Interviewer: How does a small protein grip an exposed strand whose backbone needs hydrogen bonds, but whose surroundings mix greasy and charged side chains? That is the problem posed by this TonB C-terminal domain-containing protein from Alphaproteobacteria.

The target is: MLHLIAMAAAAVSSASTIQAAPAPALTRVEWVATPTGQDIANVYPPTAVAAGKSGAVLLDCKVATEGSLEACQVEIEDPVGLEFGLAALELAPLFKMAAKAPDGSDVAGRTIRIPIMFQIVTTGD

The starting 71-residue minibinder is: MSEVERIVEEQRRLIPVMERLMDEEEVEEYLEKAYEALSEFLEKAGGREAAELFILEVGGRQYPFEVFTRR

The two are predicted to dock like this:
Amino acid sequence: MLHLIAMAAAAVSSASTIQAAPAPALTRVEWVATPTGQDIANVYPPTAVAAGKSGAVLLDCKVATEGSLEACQVEIEDPVGLEFGLAALELAPLFKMAAKAPDGSDVAGRTIRIPIMFQIVTTGD
Amino acid sequence: MSEVERIVEEQRRLIPVMERLMDEEEVEEYLEKAYEALSEFLEKAGGREAAELFILEVGGRQYPFEVFTRR
Repeated sequence: MLHLIAMAAAAVSSASTIQAAPAPALTRVEWVATPTGQDIANVYPPTAVAAGKSGAVLLDCKVATEGSLEACQVEIEDPVGLEFGLAALELAPLFKMAAKAPDGSDVAGRTIRIPIMFQIVTTGD
Repeated sequence: MSEVERIVEEQRRLIPVMERLMDEEEVEEYLEKAYEALSEFLEKAGGREAAELFILEVGGRQYPFEVFTRR
């Protein structure tokens, strides 16, 4: 009984698509547009306003060619259940940075982690 | 404790989001800058409804700080 099974083990190798480590996330940028006070008031979660609650969100975004934010995802929101993550995502299109970081490098195609604090103050008598 | 001091101390409970990005010394610097920004904002608002964004810079990183007053 002779089993000549020439199994060409095709090692499926995708090594040709190995990418270098991505550029470091941006830490400082030149903001050329940011939300206004009216924009903040419009997006502050109504349930959080009613409850008098502040919150914090960490966004992860990519930077588009024109310096706007794209593909933003909520990494963390605290507290949960008051829609602070959604509020941060609604503000994200209102942020725009200059095409070059202060160090002279291009911003397009890089990532940025944006830690946003939503602070509410009840003005008491 | 002043109203600003109380608010900033409550921010300490929300700092776990920021601690992804800061060490302990930077957290204290953040809270000091938040205190200053909030104090300035509340004085200017004078008890009226207002909102403003500040960009706090700590350790070479930028932290959007959005303040909203309500009655």

Designer: The binder pairs its second strand with that target strand and lays its first helix alongside. All structures and outcomes here are computed predictions, with nothing measured. Mutated residues always belong to the binder, and the partners they touch to the target.

Interviewer: Take arginine 71 to leucine, at the tail, grazing target Thr122 and Thr123. What is the expected affinity change?

Designer: None to speak of. Leucine only brushes Thr123, and binder Arg70 loses its packing on target Ile120. The tail probably contributes little.

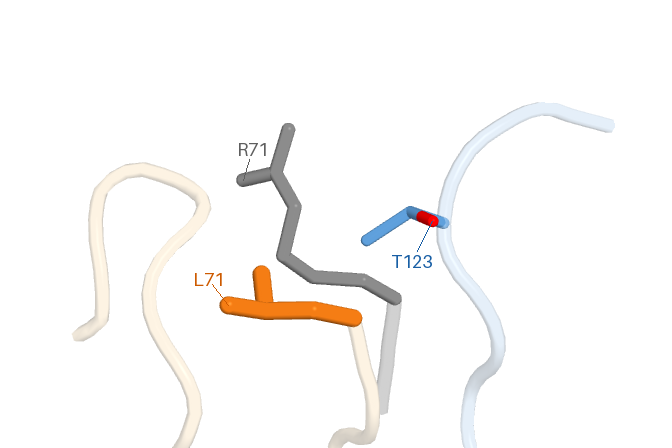
Arginine 71 to leucine near Thr123, with the old side chain gray, the new one orange and target residues blue. Each close-up shows one of several predicted models, with close polar atoms joined by dashes; the text follows the consensus of the predictions, so the two can differ.

Interviewer: Glu66, in the second strand, packs against target Ile40, Ile116 and Phe118. Is glutamate 66 to aspartate a downgrade?

Designer: No, essentially a lateral move in the prediction. The Ile116 contact goes, but backbone hydrogen bonds to Met117 and Gln119 remain. Either residue puts a carboxylate in greasy surroundings, which may explain the tie.

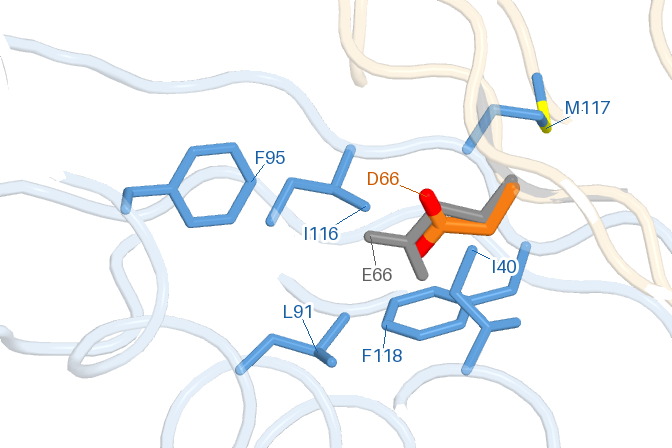
Glutamate 66 to aspartate among target Ile40, Ile116 and Phe118.

Interviewer: Arg20, in the first helix, rests on target Leu58 and Ile76 and forms a salt bridge with Glu75. Does binding get worse or better with arginine 20 to methionine?

Designer: Most likely neither, as modelled. Methionine merely skims Glu75 and Arg113, so arginine's contacts seem dispensable.

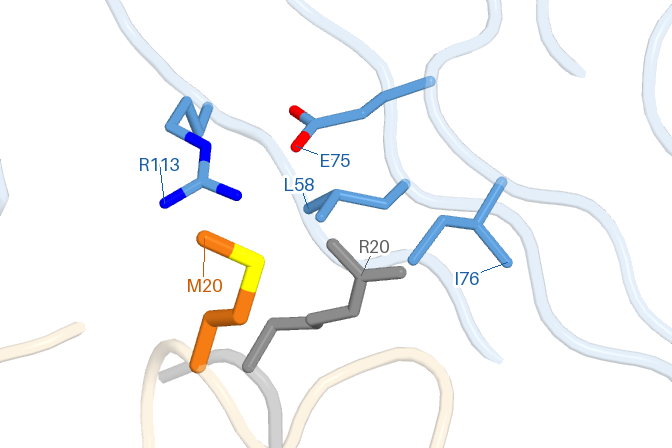
Arginine 20 to methionine beside target Leu58, Glu75, Ile76 and Arg113.

Interviewer: On the same helix, Arg13 just reaches target Asp78. Does the binder bind better with arginine 13 to glutamine?

Designer: No, predicted binding is about the same. Glutamine keeps that marginal contact, while binder Arg20 slips off target Leu58. A neutral polar residue apparently suffices.

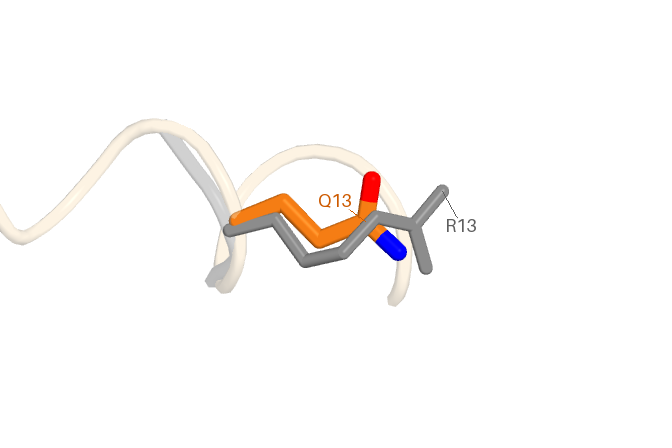
Arginine 13 to glutamine, with no target residue close enough to draw.

Interviewer: Now leucine 21 to aspartate with arginine 70 to glutamate. Leu21, in the first helix, touches target Pro115. Arg70, in the second strand, packs against Val49 and Ile120 and hydrogen-bonds to Val49, Val121 and Thr123. What is the net effect?

Designer: A large predicted loss, with no reliable bound structure. Putting a charge against proline or losing arginine's reach could each hurt, but the effects cannot be separated.

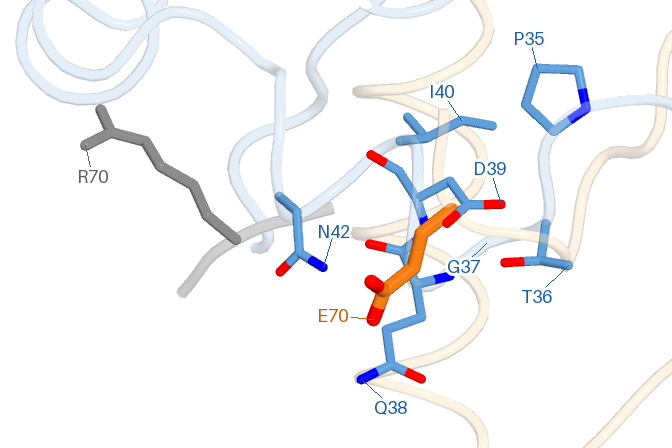
Arginine 70 to glutamate, laid onto the earlier design's pose, with target Pro35, Gly37, Asp39 and Ile40.

Interviewer: Ile55, in the first strand, grazes target Trp31, and Gly60, in a loop, grazes Thr27 and Arg28. Does isoleucine 55 to tyrosine with glycine 60 to glutamine make the association less stable?

Designer: Yes, far less stable by prediction, and the binder's placement becomes uncertain. Such faint contacts don't explain that. Added bulk or lost glycine flexibility might disturb the binder's hairpin.

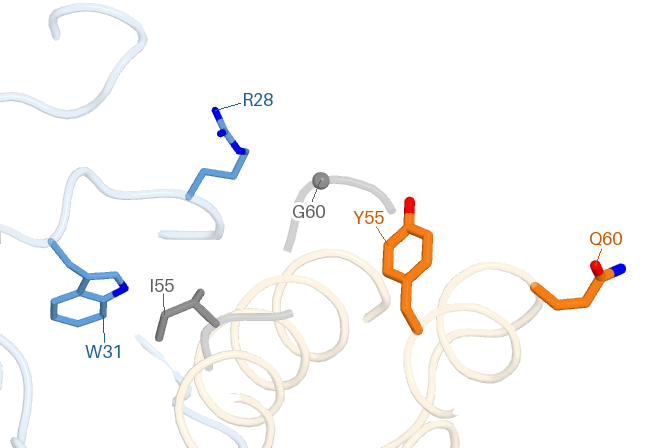
Isoleucine 55 to tyrosine and glycine 60 to glutamine, laid onto the earlier pose near target Arg28 and Trp31.

Interviewer: Leu38, in the second helix, hardly meets target Val121. What affinity change is expected for leucine 38 to arginine?

Designer: Practically none. Arginine packs against Val121, while binder Arg20 leaves target Leu58. Presumably the long side chain can make contact and keep its charge in water.

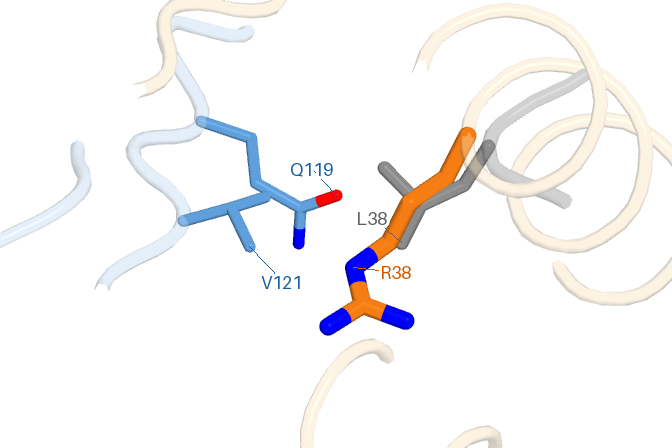
Leucine 38 to arginine beside target Gln119 and Val121.

Interviewer: Consider leucine 14 to phenylalanine with glutamine 62 to glutamate. Leu14, in the first helix, covers target Ser54, Gly55, Asp78 and Met117. Gln62, in the second strand, touches Arg28 and hydrogen-bonds to Trp31 and the Val29 backbone. Is this a downgrade?

Designer: Yes, a predicted downgrade. Phenylalanine adds Ala56 and Pro79, but glutamate keeps only the Trp31 bond, and binder Met18 loses target Met117. Glutamate cannot donate a hydrogen bond as glutamine does, which may matter.

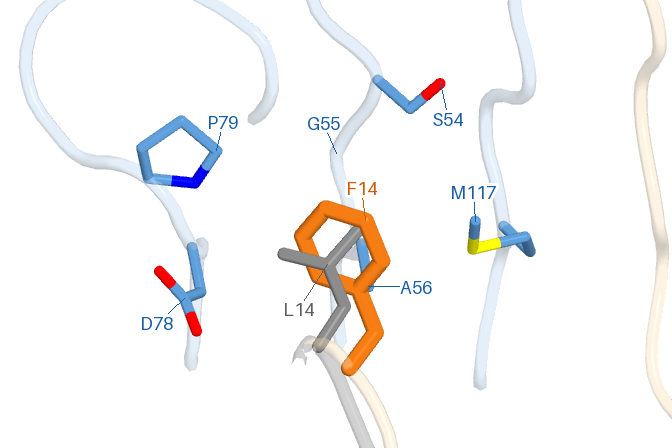
Leucine 14 to phenylalanine among target Ser54, Ala56, Asp78, Pro79 and Met117.

Interviewer: Phe68, in the second strand, sits against target Ala41, Tyr44, Val49 and Ile120. Is binding worse or better with phenylalanine 68 to tryptophan?

Designer: Most likely neither, by the prediction. Tryptophan keeps the same partners, so the larger ring seems to add nothing. Binder Arg20 also comes near the like-charged target Arg113.

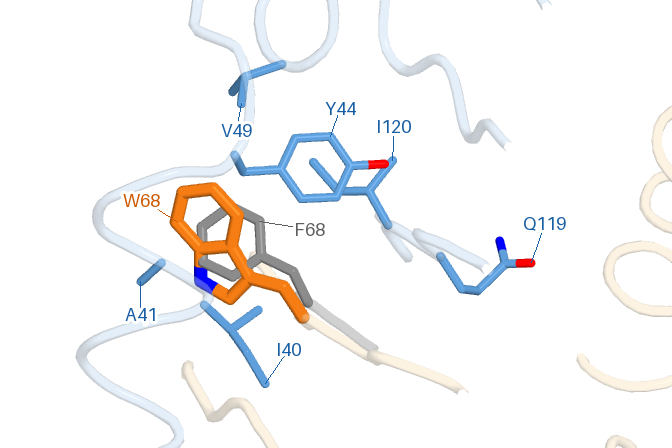
Phenylalanine 68 to tryptophan against target Ala41, Tyr44, Val49 and Ile120.

Interviewer: Back to Arg13 and its slight contact with target Asp78. Does arginine 13 to leucine bind better?

Designer: No, it is predicted to be far worse, with no dependable binding geometry. The contacts don't explain this. Since glutamine is tolerated, polarity may matter more than charge here.

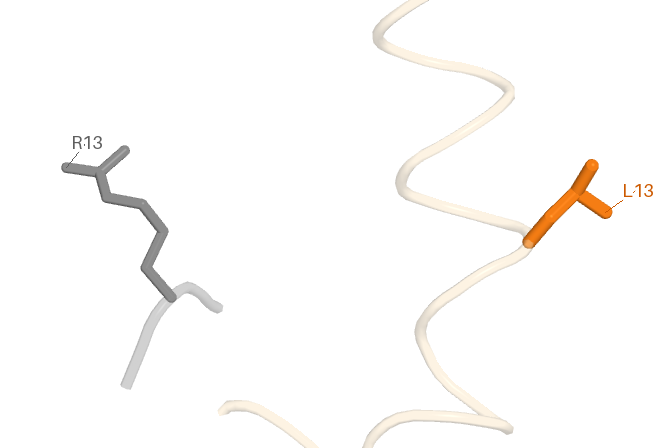
Arginine 13 to leucine, laid onto the earlier pose, with no target residue close enough to draw.

Interviewer: What is the net effect of arginine 20 to tryptophan with phenylalanine 68 to glutamate, replacing the salt bridge to target Glu75 and the ring against Tyr44 and Ile120?

Designer: A large loss in computed binding, and no trustworthy complex. A carboxylate on that hydrophobic patch is a plausible cause, though the bulky tryptophan may contribute.

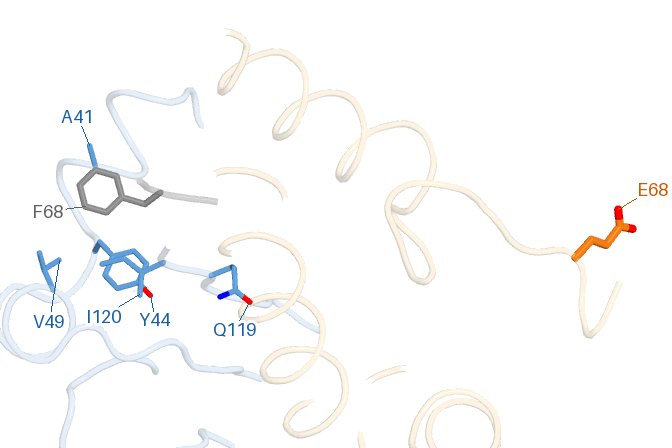
Phenylalanine 68 to glutamate, laid onto the earlier pose near target Tyr44, Val49 and Ile120.

Interviewer: Does leucine 14 to phenylalanine alone, over target Ser54, Gly55, Asp78 and Met117, make the association less stable?

Designer: No, modelled stability is about the same. The ring again adds Ala56 and Pro79. That points to glutamine 62 to glutamate as the liability in the earlier pair, at least alongside this phenylalanine.

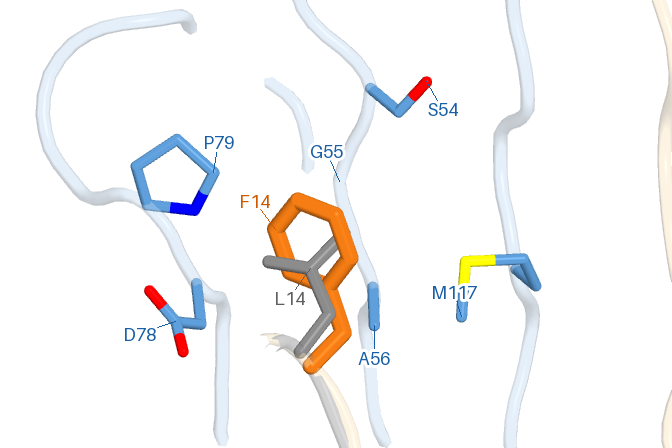
Leucine 14 to phenylalanine beside target Gly55, Ala56, Asp78 and Pro79.

Interviewer: What affinity change is expected for glutamate 66 to alanine, where the acid meets target Ile40, Ile116 and Phe118?

Designer: A predicted increase, making this the best design so far. Alanine keeps Ile40 and the backbone bonds, and binder Leu53 now reaches Ile40 too. Since aspartate brings no gain, the likely benefit is removing charge from a hydrophobic surface.

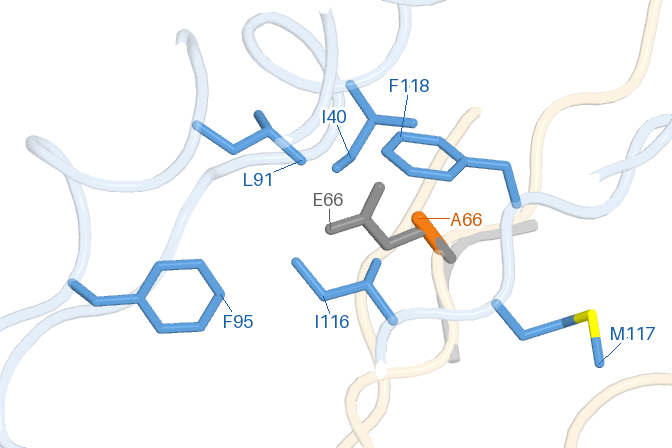
Glutamate 66 to alanine among target Ile40, Phe95, Ile116 and Phe118.

Interviewer: Keeping Ala66, add arginine 20 to aspartate and phenylalanine 68 to isoleucine. Arg20 pairs with target Glu75 but lies near Arg113, and Phe68 covers Ala41, Tyr44, Val49 and Ile120. Should we consider this a downgrade?

Designer: No, a predicted upgrade, and both mutations carry forward. Aspartate forms a salt bridge with Arg113, though it sits near the like-charged Glu75. Isoleucine, whose branched shape suits strands, packs against Ile40, Tyr44 and Ile120. Among other shifts, binder Arg70 gains a hydrogen bond to the target's Ala50 backbone. Either mutation, or both, could be responsible.

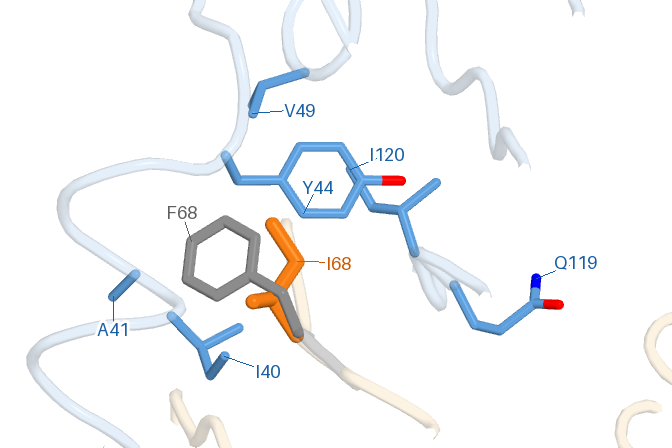
Phenylalanine 68 to isoleucine against target Ile40, Tyr44 and Ile120.

Interviewer: Gln11, in the first helix, touches target Met117 and hydrogen-bonds to Gln119. Does binding get worse or better with glutamine 11 to serine?

Designer: Most likely neither, as computed. Serine gives up Met117 but keeps the hydrogen bond, which may be enough. Binder Ala51 also picks up target Ala41.

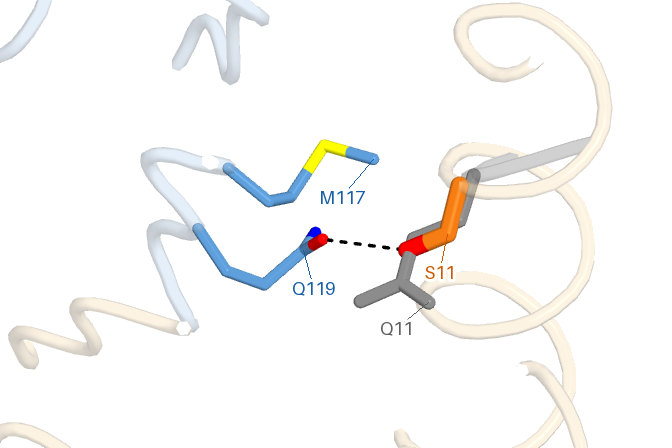
Glutamine 11 to serine beside target Met117 and Gln119.

Interviewer: One helical turn earlier, Ile7 leans on target Gln119 and Val121. Does the binder bind better with isoleucine 7 to alanine?

Designer: Yes, better in the prediction, so alanine stays. It touches only Gln119, but binder Glu10 gains a hydrogen bond to target Ser54, and binder Leu14 and Met18 reach target Ala56, while some other contacts lapse. A smaller side chain may let the helix settle more comfortably.

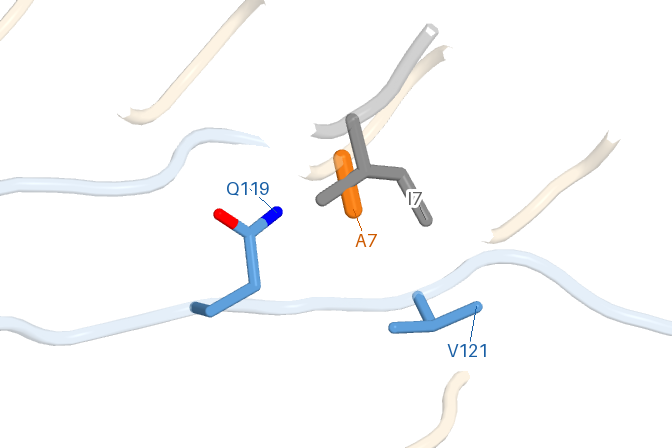
Isoleucine 7 to alanine beside target Gln119 and Val121.

Interviewer: Next is methionine 18 to phenylalanine with phenylalanine 65 to leucine. From the first helix, Met18 contacts target Ala56, Val57, Leu58 and Pro115. From the second strand, Phe65 contacts Met117 and Gln119. What is the net effect?

Designer: A net gain in predicted binding, and both are kept. Phe18 lies against Ala56, Pro115, Ile116 and Met117, while Leu65 retains Met117. Binder Glu3 also reaches target Val121 and Thr122. Moving the ring from strand to helix may improve the fit, but neither mutation can take sole credit.

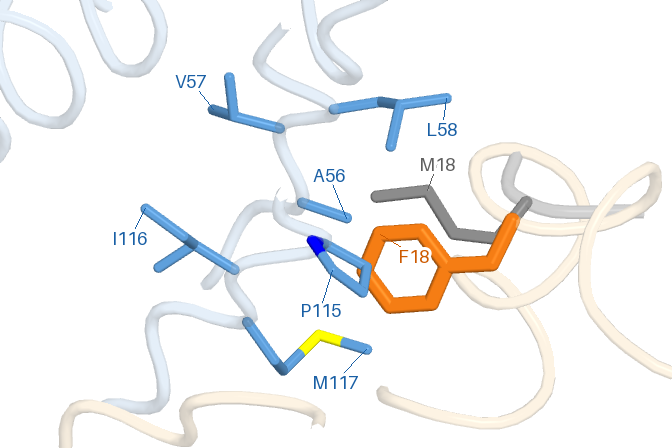
Methionine 18 to phenylalanine among target Ala56, Pro115, Ile116 and Met117.

Interviewer: Leu21 touches target Pro115, and Pro64, in the second strand, touches Phe95, Ile114, Pro115 and Ile116. Does leucine 21 to valine with proline 64 to glutamine destabilize the association?

Designer: No, predicted stability is about the same. Valine shifts to Arg113. Glutamine, having the backbone NH that proline lacks, trades packing on Pro115 for a backbone bond to it. Binder Tyr30 loses target Met117, so gains and losses may cancel.

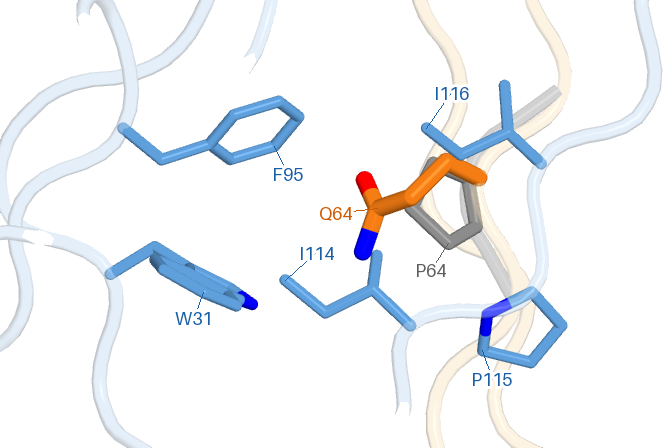
Proline 64 to glutamine among target Phe95, Ile114, Pro115 and Ile116.

Interviewer: Leu42, in the second helix, rests on target Val121. What is the expected affinity change for leucine 42 to isoleucine?

Designer: None to speak of. Isoleucine keeps Val121, apparently serving equally well, although binder Glu3 loses target Val121 and Thr122, and binder Val17 loses target Val57.

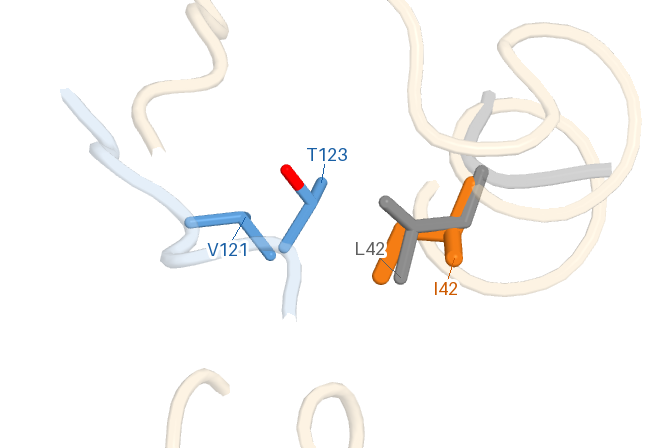
Leucine 42 to isoleucine beside target Val121 and Thr123.

Interviewer: Which design is best overall?

Designer: The one carrying Ala7, Phe18, Asp20, Leu65, Ala66 and Ile68. Its predicted binding is far better than the start's, and its interface is modelled with confidence.

Its sequence is: MSEVERAVEEQRRLIPVFEDLMDEEEVEEYLEKAYEALSEFLEKAGGREAAELFILEVGGRQYPLAVITRR

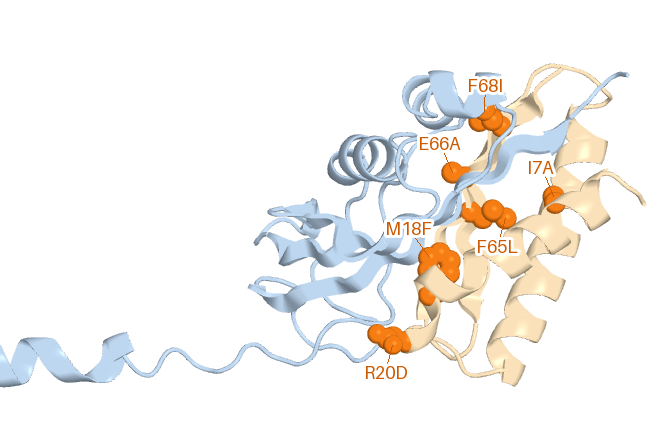
The final complex, target pale blue and binder pale orange, with side chains that differ from the start as orange spheres.

Interviewer: So what does this target want from a binder?

Designer: The predictions favor a strand whose positions 64, 66, 68 and 70 pair with the backbone of target Met117, Gln119, Val121 and Thr123. Along it, they favor a small uncharged side chain at 66 and a hydrophobic one at 68, facing target Tyr44 and Ile120. At its ends, binder Gln62 and Arg70 offer side-chain hydrogen bonds to the target's backbone.

On the binder's first helix, they favor a small residue at 7, a polar one at 13 and a hydrophobic one at 14. Binder Phe18 is supported together with Leu65, and Asp20 together with Ile68.

They argue against acids at binder positions 62 and 66 and against leucine at 13. With less certainty, because the mutations come in pairs, they also disfavor acids at 21, 68 and 70, and tyrosine at 55 with glutamine at 60. Larger rings at 14 or 68 bring no predicted gain, so matching the surface's chemistry appears to matter more than adding bulk.